# Questions and Answers on a Nanobody Against CutA

The target is the divalent-cation tolerance protein CutA from a Planctomycetaceae bacterium.

Target sequence: MSNSPELVIAITTVDTAERAEELAAELIRRRLAACVQIDGPITSHYVWEGKAERSAEWRLSIKSTEARLEDLQRAAHDQHPYSLPQWIVIRPADASAAYAEWVEQAVRPDPGISP

Starting nanobody, the first reference, numbered sequentially along the chain: QVQLVESGGGPVEAGGSLRLSCAASGRTDSIHYMAWFRQAPGKEREFLSVLKLKSGAVSIADSVKGRFTMSRDPAKITVYLQMNGLKPEDTAVYYCAAITVLGRKSIYGPDGYDDWGQGTQVTVSS

Computed backbone of the complex, before any changes:
């Protein structure tokens, strides 16, 4: 038997604090995430068009469930400011039962409102 | 290789309307996004609108929302910028741009765009 609602953590980054706040608020409003934590500014190093690049970004840590993941990913990508967003899903080995249940309840679609 | 050619610019009186066109040619199957920017003298390029070709979704900058609209010819890779209620502060060179290489750069800023047209001048007189 499972005592976990298949909690997932999705990670993405955006280029401004303002856009991080906007994305986080929209995901919460649509009940696609129970909690979105924003870190930033962080420094990202990468290669773009053959050049080493360094930029400031804001990271979103999105707590949701496996059941909502497909809709969450679609919504996040539709609103994302990048043409190729980072999107990484982490499936925790464990979570406290009370927290996992809270997450599941928070992302349950509203009855009578279809997505 | 993609080529973008803007047209439809010119002089216009305040309150008037213009419709800009951008025709894409070459490897148009590689285009993911097309956008309009403008650059007034002495200023940086300003994002106006972007269209995601796959979904048809359009985003328009708050500064021109309600006055400018972006659309696409469904039969070809040609995008339009309809500009209504033009003001003297809309005077600028208007650029069409495309993203053919996806990356971790904003679609709302010029650095994410790898192909650009030569621009078309819009001059709004009072």
């Amino acid at each position: 038997m499972s005592n976990s609602p298949e909690l997932v953590i999705a990670i993405t980054t955006v280029d401004t604090a303002e856009r991080a706040e906007e994305l986080a608020a929209e995901l919460i409003r649509r009940r696609l995430a129970a909690c979105v934590q924003i870190d930033g500014p962080i420094t990202s190093h990468y290669v773009w068009e053959g050049k080493a690049e360094r930029s400031a970004e804001w990271r979103l840590s999105i707590k949701s469930t496996e059941a909502r993941l497909e809709d969450l990913q679609r919504a996040a990508h539709d609103q994302h400011p990048y043409s190729l967003p980072q999107w990484i899903v982490i499936r925790p080995a464990d979570a406290s039962a009370a927290y996992a249940e809270w997450v599941e309840q928070a992302v349950r679609p509203d009855p009578g409102i279809s997505p | 290789q993609v080529q973008l050619v803007e047209s439809g610019g010119g002089p216009v009186e305040a309150g008037g309307s213009l419709r800009l066109s951008c025709a894409a040619s070459g490897r148009t199957d590689s285009i993911h996004y097309m956008a309009w920017f403008r650059q007034a003298p002495g200023k940086e390029r300003e994002f106006l609108s972007v269209l995601k070709l796959k979904s048809g979704a359009v985003s328009i900058a708050d500064s021109v929302k309600g006055r400018f609209t972006m659309s696409r010819d469904p039969a070809k890779i040609t995008v339009y910028l309809q500009m209504n209620g033009l003001k003297p502060e809309d005077t600028a060179v208007y650029y069409c741009a495309a993203i053919t290489v996806l990356g971790r750069k904003s679609i709302y800023g010029p650095d994410g765009y790898d192909d650009w047209g030569q621009g078309t001048q819009v001059t709004v007189s009072s």

Nobody has made or tested any of these binders; the structures are computed, and every effect on binding is a prediction.

1. Would isoleucine in place of Leu102 together with glycine in place of Ser106, both in the binder's CDR3, help or hurt the interaction with the target? Hurt, according to the prediction, so the starting design stays the reference. Leu102 packs against the target's Ser83, and Ile102 reaches both Ser83 and Leu84. Ser106 only grazes the target, and Gly106 touches even less of it. Elsewhere, the binder's Ser55 and Ala57 pick up contacts with the target's Asp78, while Lys105 loses its salt bridge with Glu53. These mixed changes don't clearly explain the decline, and the two mutations can't be separated.

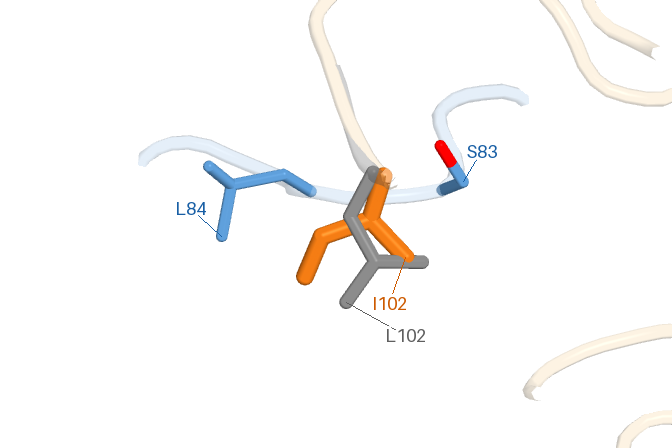
Isoleucine in place of the binder's Leu102, near target residues Ser83 and Leu84; the old side chain is gray, the new one orange and the target's residues blue. These views use one predicted model apiece and draw its polar contacts as dashes; some don't hold up in repeat predictions, and the text doesn't count them.

2. Could you be kind and say whether, after serine in place of Leu102 and isoleucine in place of Ser106, the binder attaches to the target better than before? No, it is predicted to attach far less well, and the reference is kept. Leu102 rests on the target's Ser83 and Ser106 makes only light contact, but with both mutations the model finds no placement it can trust. Serine is small and polar, so it probably can't replace leucine's nonpolar surface. How much Ile106 adds to the damage is unknown.

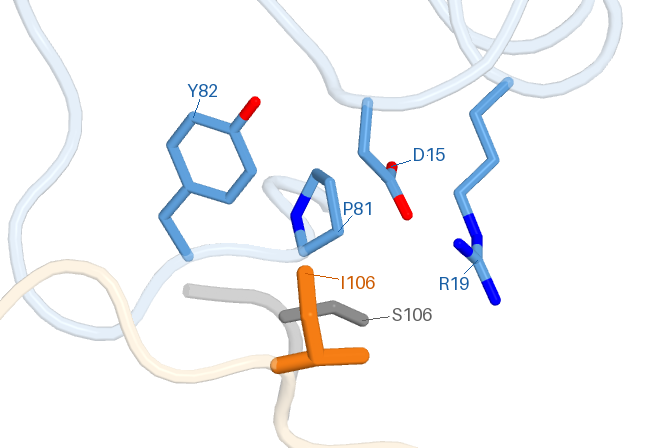
Isoleucine in place of the binder's Ser106, with target residues Asp15, Arg19, Pro81 and Tyr82.

3. Does the variant with isoleucine in place of Val101 and aspartate in place of Gly103 represent an improvement in binding to the target? No; predicted binding is neither better nor worse, and the reference doesn't change. Both positions are in CDR3. Val101 has only a light touch on the target's Trp48 and Ser83, and Ile101 has no lasting contact. Gly103 bonds through its backbone to Ser83 and Leu84; Asp103 still does so and adds side-chain packing on Trp48. Meanwhile, the binder's Lys105 loses its salt bridge with Glu53. Gains and losses may roughly cancel.

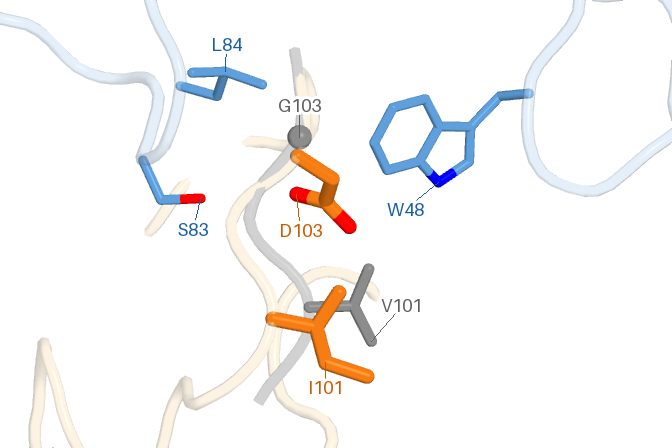
Aspartate in place of the binder's Gly103 and isoleucine in place of Val101, near target residues Trp48, Ser83 and Leu84.

4. Good or bad for binding: tryptophan in place of Lys105? Bad, the prediction says, and the reference remains. In CDR3, Lys105 packs on the target's Trp48 and forms a salt bridge with Glu53. With Trp105, the model no longer settles on a reliable arrangement. Tryptophan is bulky and uncharged, so it can't keep the salt bridge, and its size may be hard to accommodate here.

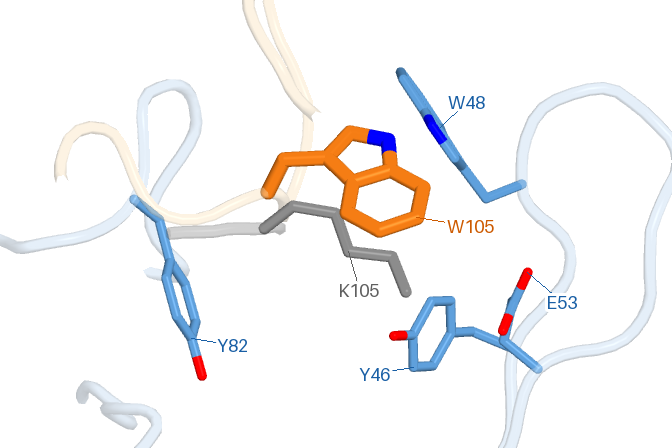
Tryptophan in place of the binder's Lys105, with target residues Tyr46, Trp48, Glu53 and Tyr82.

5. Is the binding of the binder to the target lower or higher after alanine in place of Gly103? Higher, by prediction, and this design becomes the new reference. Gly103 has no side chain to offer, only backbone hydrogen bonds to the target's Ser83 and Leu84. Ala103 keeps backbone bonding to both and also packs on Trp48. The binder's Lys105 gains a backbone hydrogen bond with Ser83, although Ile107 loses its packing on Pro81. The likely benefit is a small nonpolar group against the tryptophan.

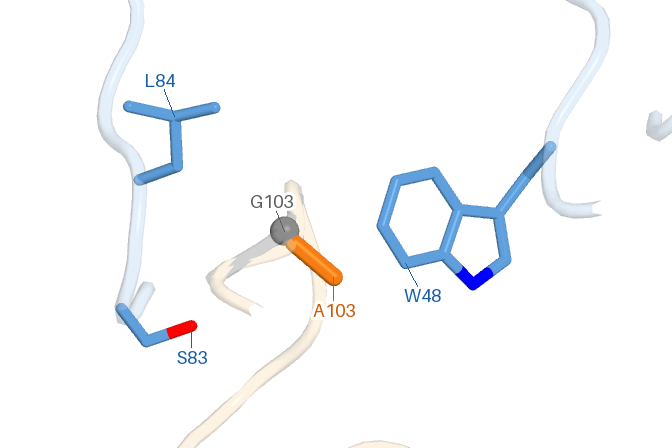
Alanine in place of the binder's Gly103, near target residues Trp48, Ser83 and Leu84.

6. Suppose someone swapped in aspartate for Gly56, in CDR2, and asparagine for Ala103. Would that be an upgrade for binding? Yes, a predicted upgrade, and the pair is carried forward in a new reference. Position 56 has no steady contact with the target before or after. Asn103 keeps the packing on Trp48 and the backbone bonds to Ser83 and Leu84. Around them, the binder's Lys52 gains a salt bridge with the target's Asp78, Ser55 a hydrogen bond to it and Ala57 packing on it. Val101 and Lys105 each lose a contact. The new links to Asp78 may account for the gain, but neither mutation can claim it alone.

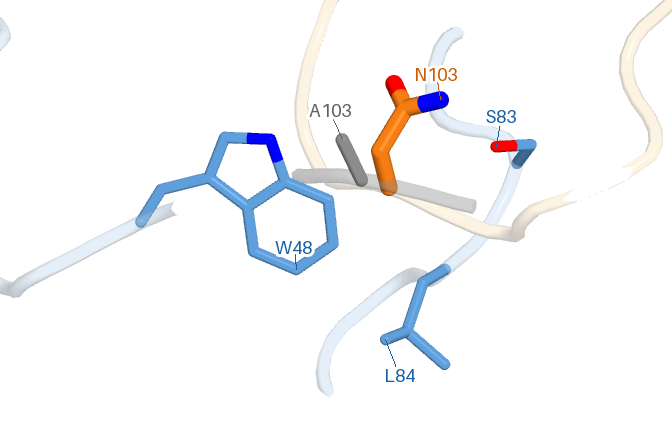
Asparagine in place of the binder's Ala103, near target residues Trp48, Ser83 and Leu84.

7. Would lysine in place of Ser55, histidine in place of Leu102 and tyrosine in place of Asn103 help or hurt the interaction with the target? Hurt, and by a large margin in the prediction; the reference stands. Ser55 hydrogen-bonds to the target's Asp78, Leu102 packs on Ser83 and Leu84, and Asn103 combines packing on Trp48 with backbone bonds. With all three replaced, no trustworthy pose emerges. Histidine is more polar than leucine and tyrosine much larger than asparagine, so either could disturb the fit, but the share of each is unknown.

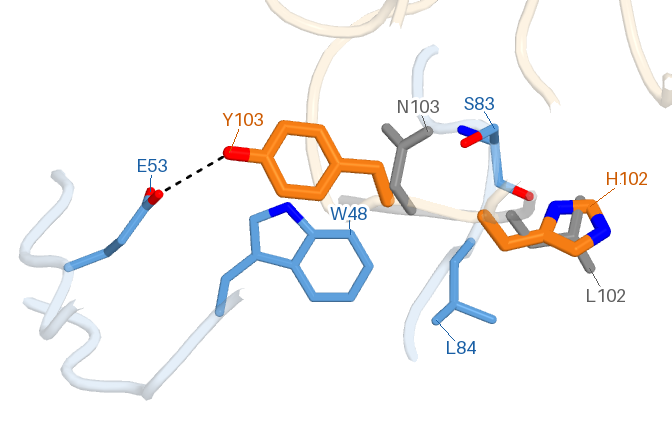
Tyrosine in place of the binder's Asn103 and histidine in place of Leu102, with target residues Trp48, Glu53, Ser83 and Leu84.

8. Could you be kind and say whether, after tyrosine in place of Ala57, the binder attaches to the target better than before? No, about as before in the prediction, so the reference still carries Ala57. In CDR2, Ala57 packs on the target's Asp78, and the larger Tyr57 covers Gln79 as well. At the same time, the binder's Lys105 loses its salt bridge with Glu53. The wider contact and the lost charge pair may offset each other.

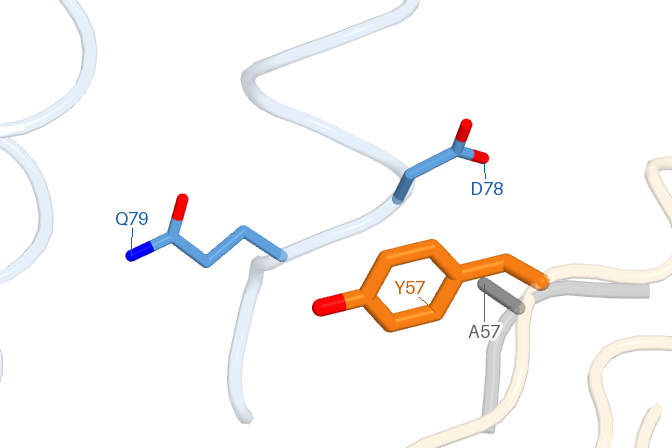
Tyrosine in place of the binder's Ala57, near target residues Asp78 and Gln79.

9. Does the variant with phenylalanine in place of Tyr33, aspartate in place of Ser55 and leucine in place of Ile99 represent an improvement in binding to the target? No; the prediction puts it level with the reference, which is retained. Phe33, in CDR1, and Leu99, in CDR3, both pack on the target's Ser83 just as their predecessors do. Asp55 loses the hydrogen bond to Asp78, perhaps because two acids tend to repel. Ala57 also lets go of Asp78, and Ile107 of Tyr82. Why these losses cost so little isn't clear from the contacts.

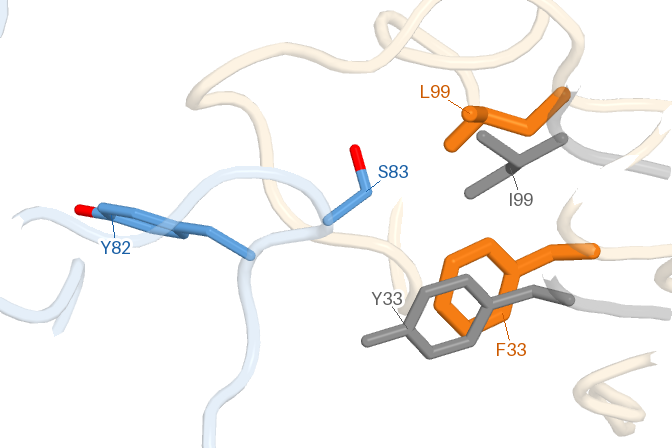
Phenylalanine in place of the binder's Tyr33 and leucine in place of Ile99, with target residues Tyr82 and Ser83.

10. Good or bad for binding: phenylalanine in place of Ile99 plus glutamine in place of Arg104? Bad, and severely so in the prediction; the reference is unchanged. Both residues are in CDR3. Ile99 packs on the target's Ser83, while Arg104 forms a salt bridge with Glu57 and packs on Tyr82. The altered binder has no dependable modelled pose. Glutamine carries no charge and can't form that salt bridge, a plausible cause, though the larger Phe99 may share the blame.

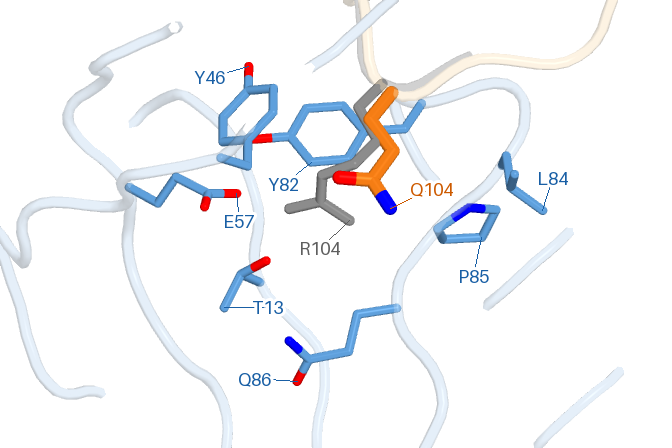
Glutamine in place of the binder's Arg104, with target residues Thr13, Tyr46, Glu57, Tyr82, Leu84, Pro85 and Gln86.

11. Is the binding of the binder to the target lower or higher after leucine in place of Tyr33, tyrosine in place of Ala57 and leucine in place of Lys105? Higher, the prediction says, and all three mutations enter the new reference. Leu33 makes only slight contact with the target's Ser83, and Leu105 gives up the salt bridge with Glu53 for light touches on Pro81, Tyr82 and Ser83. Tyr57 packs on Asp78 and Gln79. The binder's Lys52 exchanges its salt bridge with Asp78 for packing on that residue and side-chain hydrogen bonds to the backbone of Asp78 and His80. Tyr57 alone made no real difference to the same reference, so the gain appears to need Leu33, Leu105 or the combination.

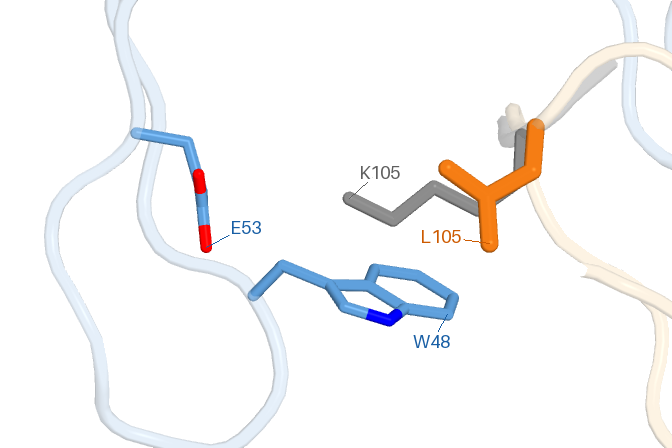
Leucine in place of the binder's Lys105, near target residues Trp48 and Glu53.

12. Suppose someone swapped in leucine for Tyr57. Would that be an upgrade for binding? No, a predicted downgrade, and Tyr57 stays in the reference. Leu57 still packs on the target's Asp78 but no longer on Gln79, and the binder's Ser55 loses its hydrogen bond to Asp78. Leucine is smaller and lacks the aromatic ring, which probably leaves this edge of the interface less well covered.

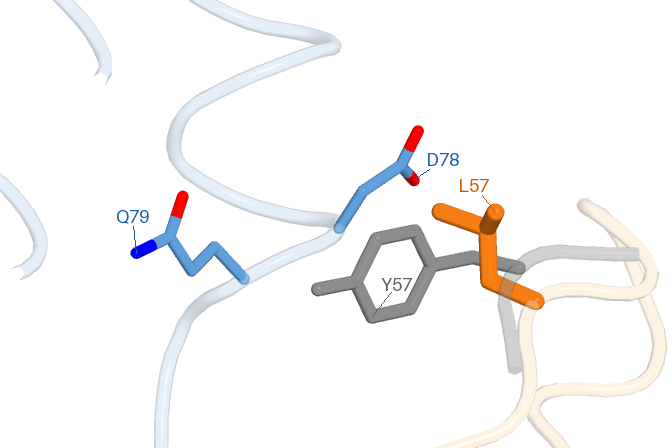
Leucine in place of the binder's Tyr57, near target residues Asp78 and Gln79.

13. Would arginine in place of Ile107 help or hurt the interaction with the target? Hurt, by prediction, so the reference keeps its isoleucine. In CDR3, Ile107 shares a backbone hydrogen bond with the target's Pro81 and packs on Pro81, Tyr82 and Ser83. Arg107 keeps the backbone bond, and its side chain adds hydrogen bonds to the backbone of Asp78, His80 and Tyr82, but it packs only on Pro81. The binder's Lys52 also returns to a salt bridge with Asp78, losing its packing there and its bonds to the backbone of Asp78 and His80. The new polar bonds apparently don't repay the lost nonpolar packing.

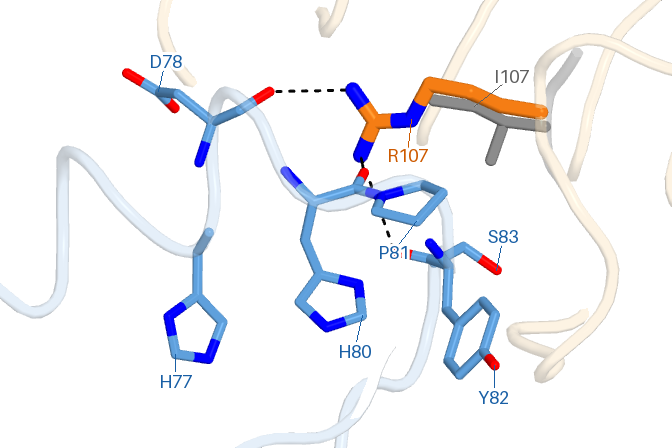
Arginine in place of the binder's Ile107, with target residues His77, Asp78, His80, Pro81, Tyr82 and Ser83.

14. Could you be kind and say whether, after valine in place of both Tyr57 and Ile107, the binder attaches to the target better than before? No, it is expected to attach less well, and the reference holds. Val107 keeps every listed contact of Ile107, whereas Val57 reaches only the target's Asp78 and misses Gln79. The small side chain at 57 is a likely contributor, since leucine there also weakened predicted binding, but the pair doesn't isolate it.

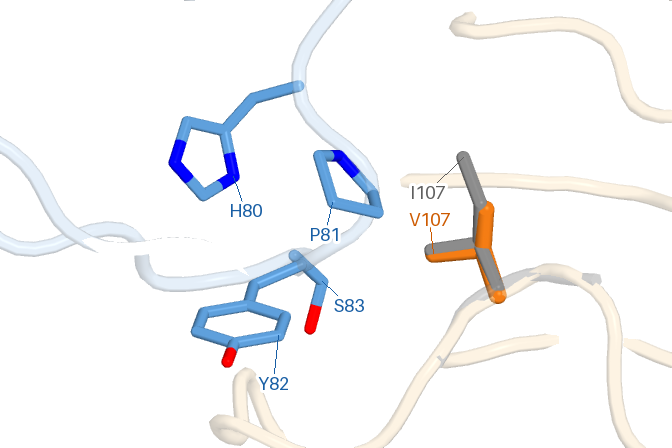
Valine in place of the binder's Ile107, near target residues His80, Pro81, Tyr82 and Ser83.

15. Does the variant with phenylalanine in place of Tyr108 represent an improvement in binding to the target? No; predicted binding is essentially unchanged, and the reference keeps Tyr108. This CDR3 residue packs on the target's Arg19 and Pro81, and Phe108 does the same. The two differ only by a hydroxyl group, so the aromatic ring probably does most of the work.

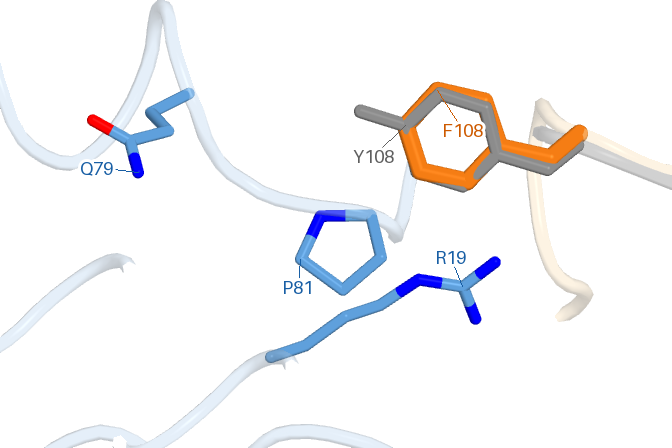
Phenylalanine in place of the binder's Tyr108, with target residues Arg19, Gln79 and Pro81.

16. Good or bad for binding: glutamate in place of Lys52, lysine in place of Ile99 and glutamine in place of Leu102? Bad, with a large predicted loss, and the reference is untouched. Lys52, in CDR2, packs on the target's Asp78 and hydrogen-bonds through its side chain to the backbone of His77, Asp78 and His80. Ile99 and Leu102 supply nonpolar packing on Ser83, and Leu102 on Leu84 too. No convincing pose survives the three changes. Glutamate puts a negative charge near Asp78, and the other two replace nonpolar groups with polar ones; any of these could be to blame.

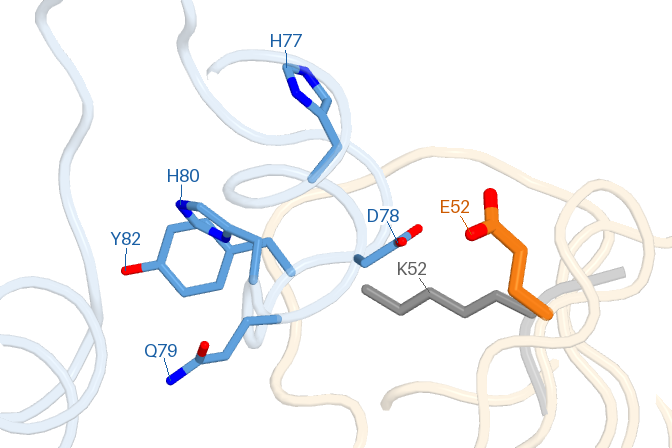
Glutamate in place of the binder's Lys52, laid onto the earlier design's pose, with target residues His77, Asp78, Gln79, His80 and Tyr82.

17. Is the binding of the binder to the target lower or higher after asparagine in place of Leu105? Neither; the prediction is essentially the same, and the reference keeps Leu105. Both side chains only brush the target's Pro81, Tyr82 and Ser83. With so little contact, a change from nonpolar to polar probably has little to act on.

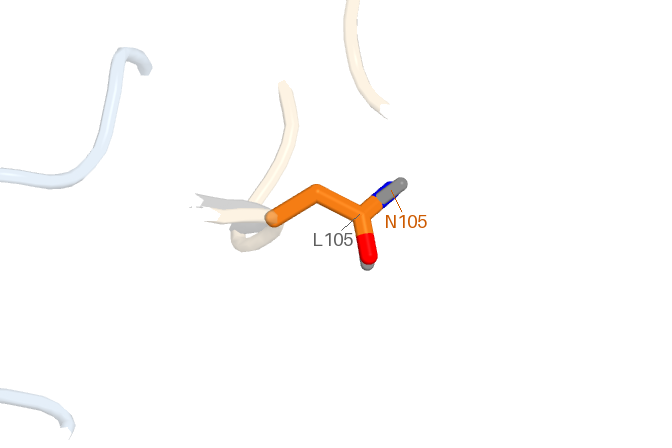
Asparagine in place of the binder's Leu105; no target residue is close enough to be drawn.

Which design comes out best overall? The one with leucine at 33, aspartate at 56, tyrosine at 57, asparagine at 103 and leucine at 105. It is predicted to bind far better than the starting design, with a confidently modelled interface.

Best design: QVQLVESGGGPVEAGGSLRLSCAASGRTDSIHLMAWFRQAPGKEREFLSVLKLKSDYVSIADSVKGRFTMSRDPAKITVYLQMNGLKPEDTAVYYCAAITVLNRLSIYGPDGYDDWGQGTQVTVSS

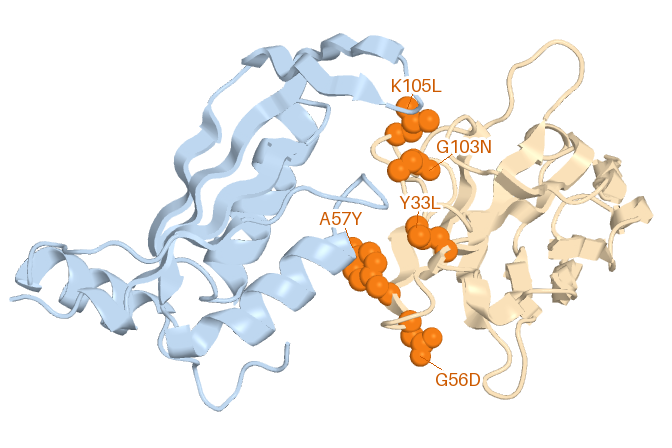
The whole final complex, with the target pale blue, the binder pale orange and the side chains that differ from the start shown as orange spheres.

What, then, does this target want from a binder? The predictions favor a CDR3 that lies along the target's stretch from Pro81 to Leu84, with CDR2 covering Asp78 and Gln79.

In CDR3, position 103 favors a small side chain that packs on Trp48 while the backbone bonds to Ser83 and Leu84; alanine beat glycine on its own, and asparagine did well alongside another mutation. Position 107 favors a nonpolar side chain, as arginine lost ground despite its extra hydrogen bonds. Position 108 accepts either tyrosine or phenylalanine. Positions 99 and 102 appear to favor nonpolar residues, and 104 the positive charge of arginine opposite Glu57, but those lessons rest on mutations made together. Position 105 tolerates leucine or asparagine and is best kept free of tryptophan.

In CDR2, tyrosine at 57 is favored over leucine in the final setting. Lysine at 52 suits the surroundings of Asp78, and a negative charge there looks risky, though it was tried only in company.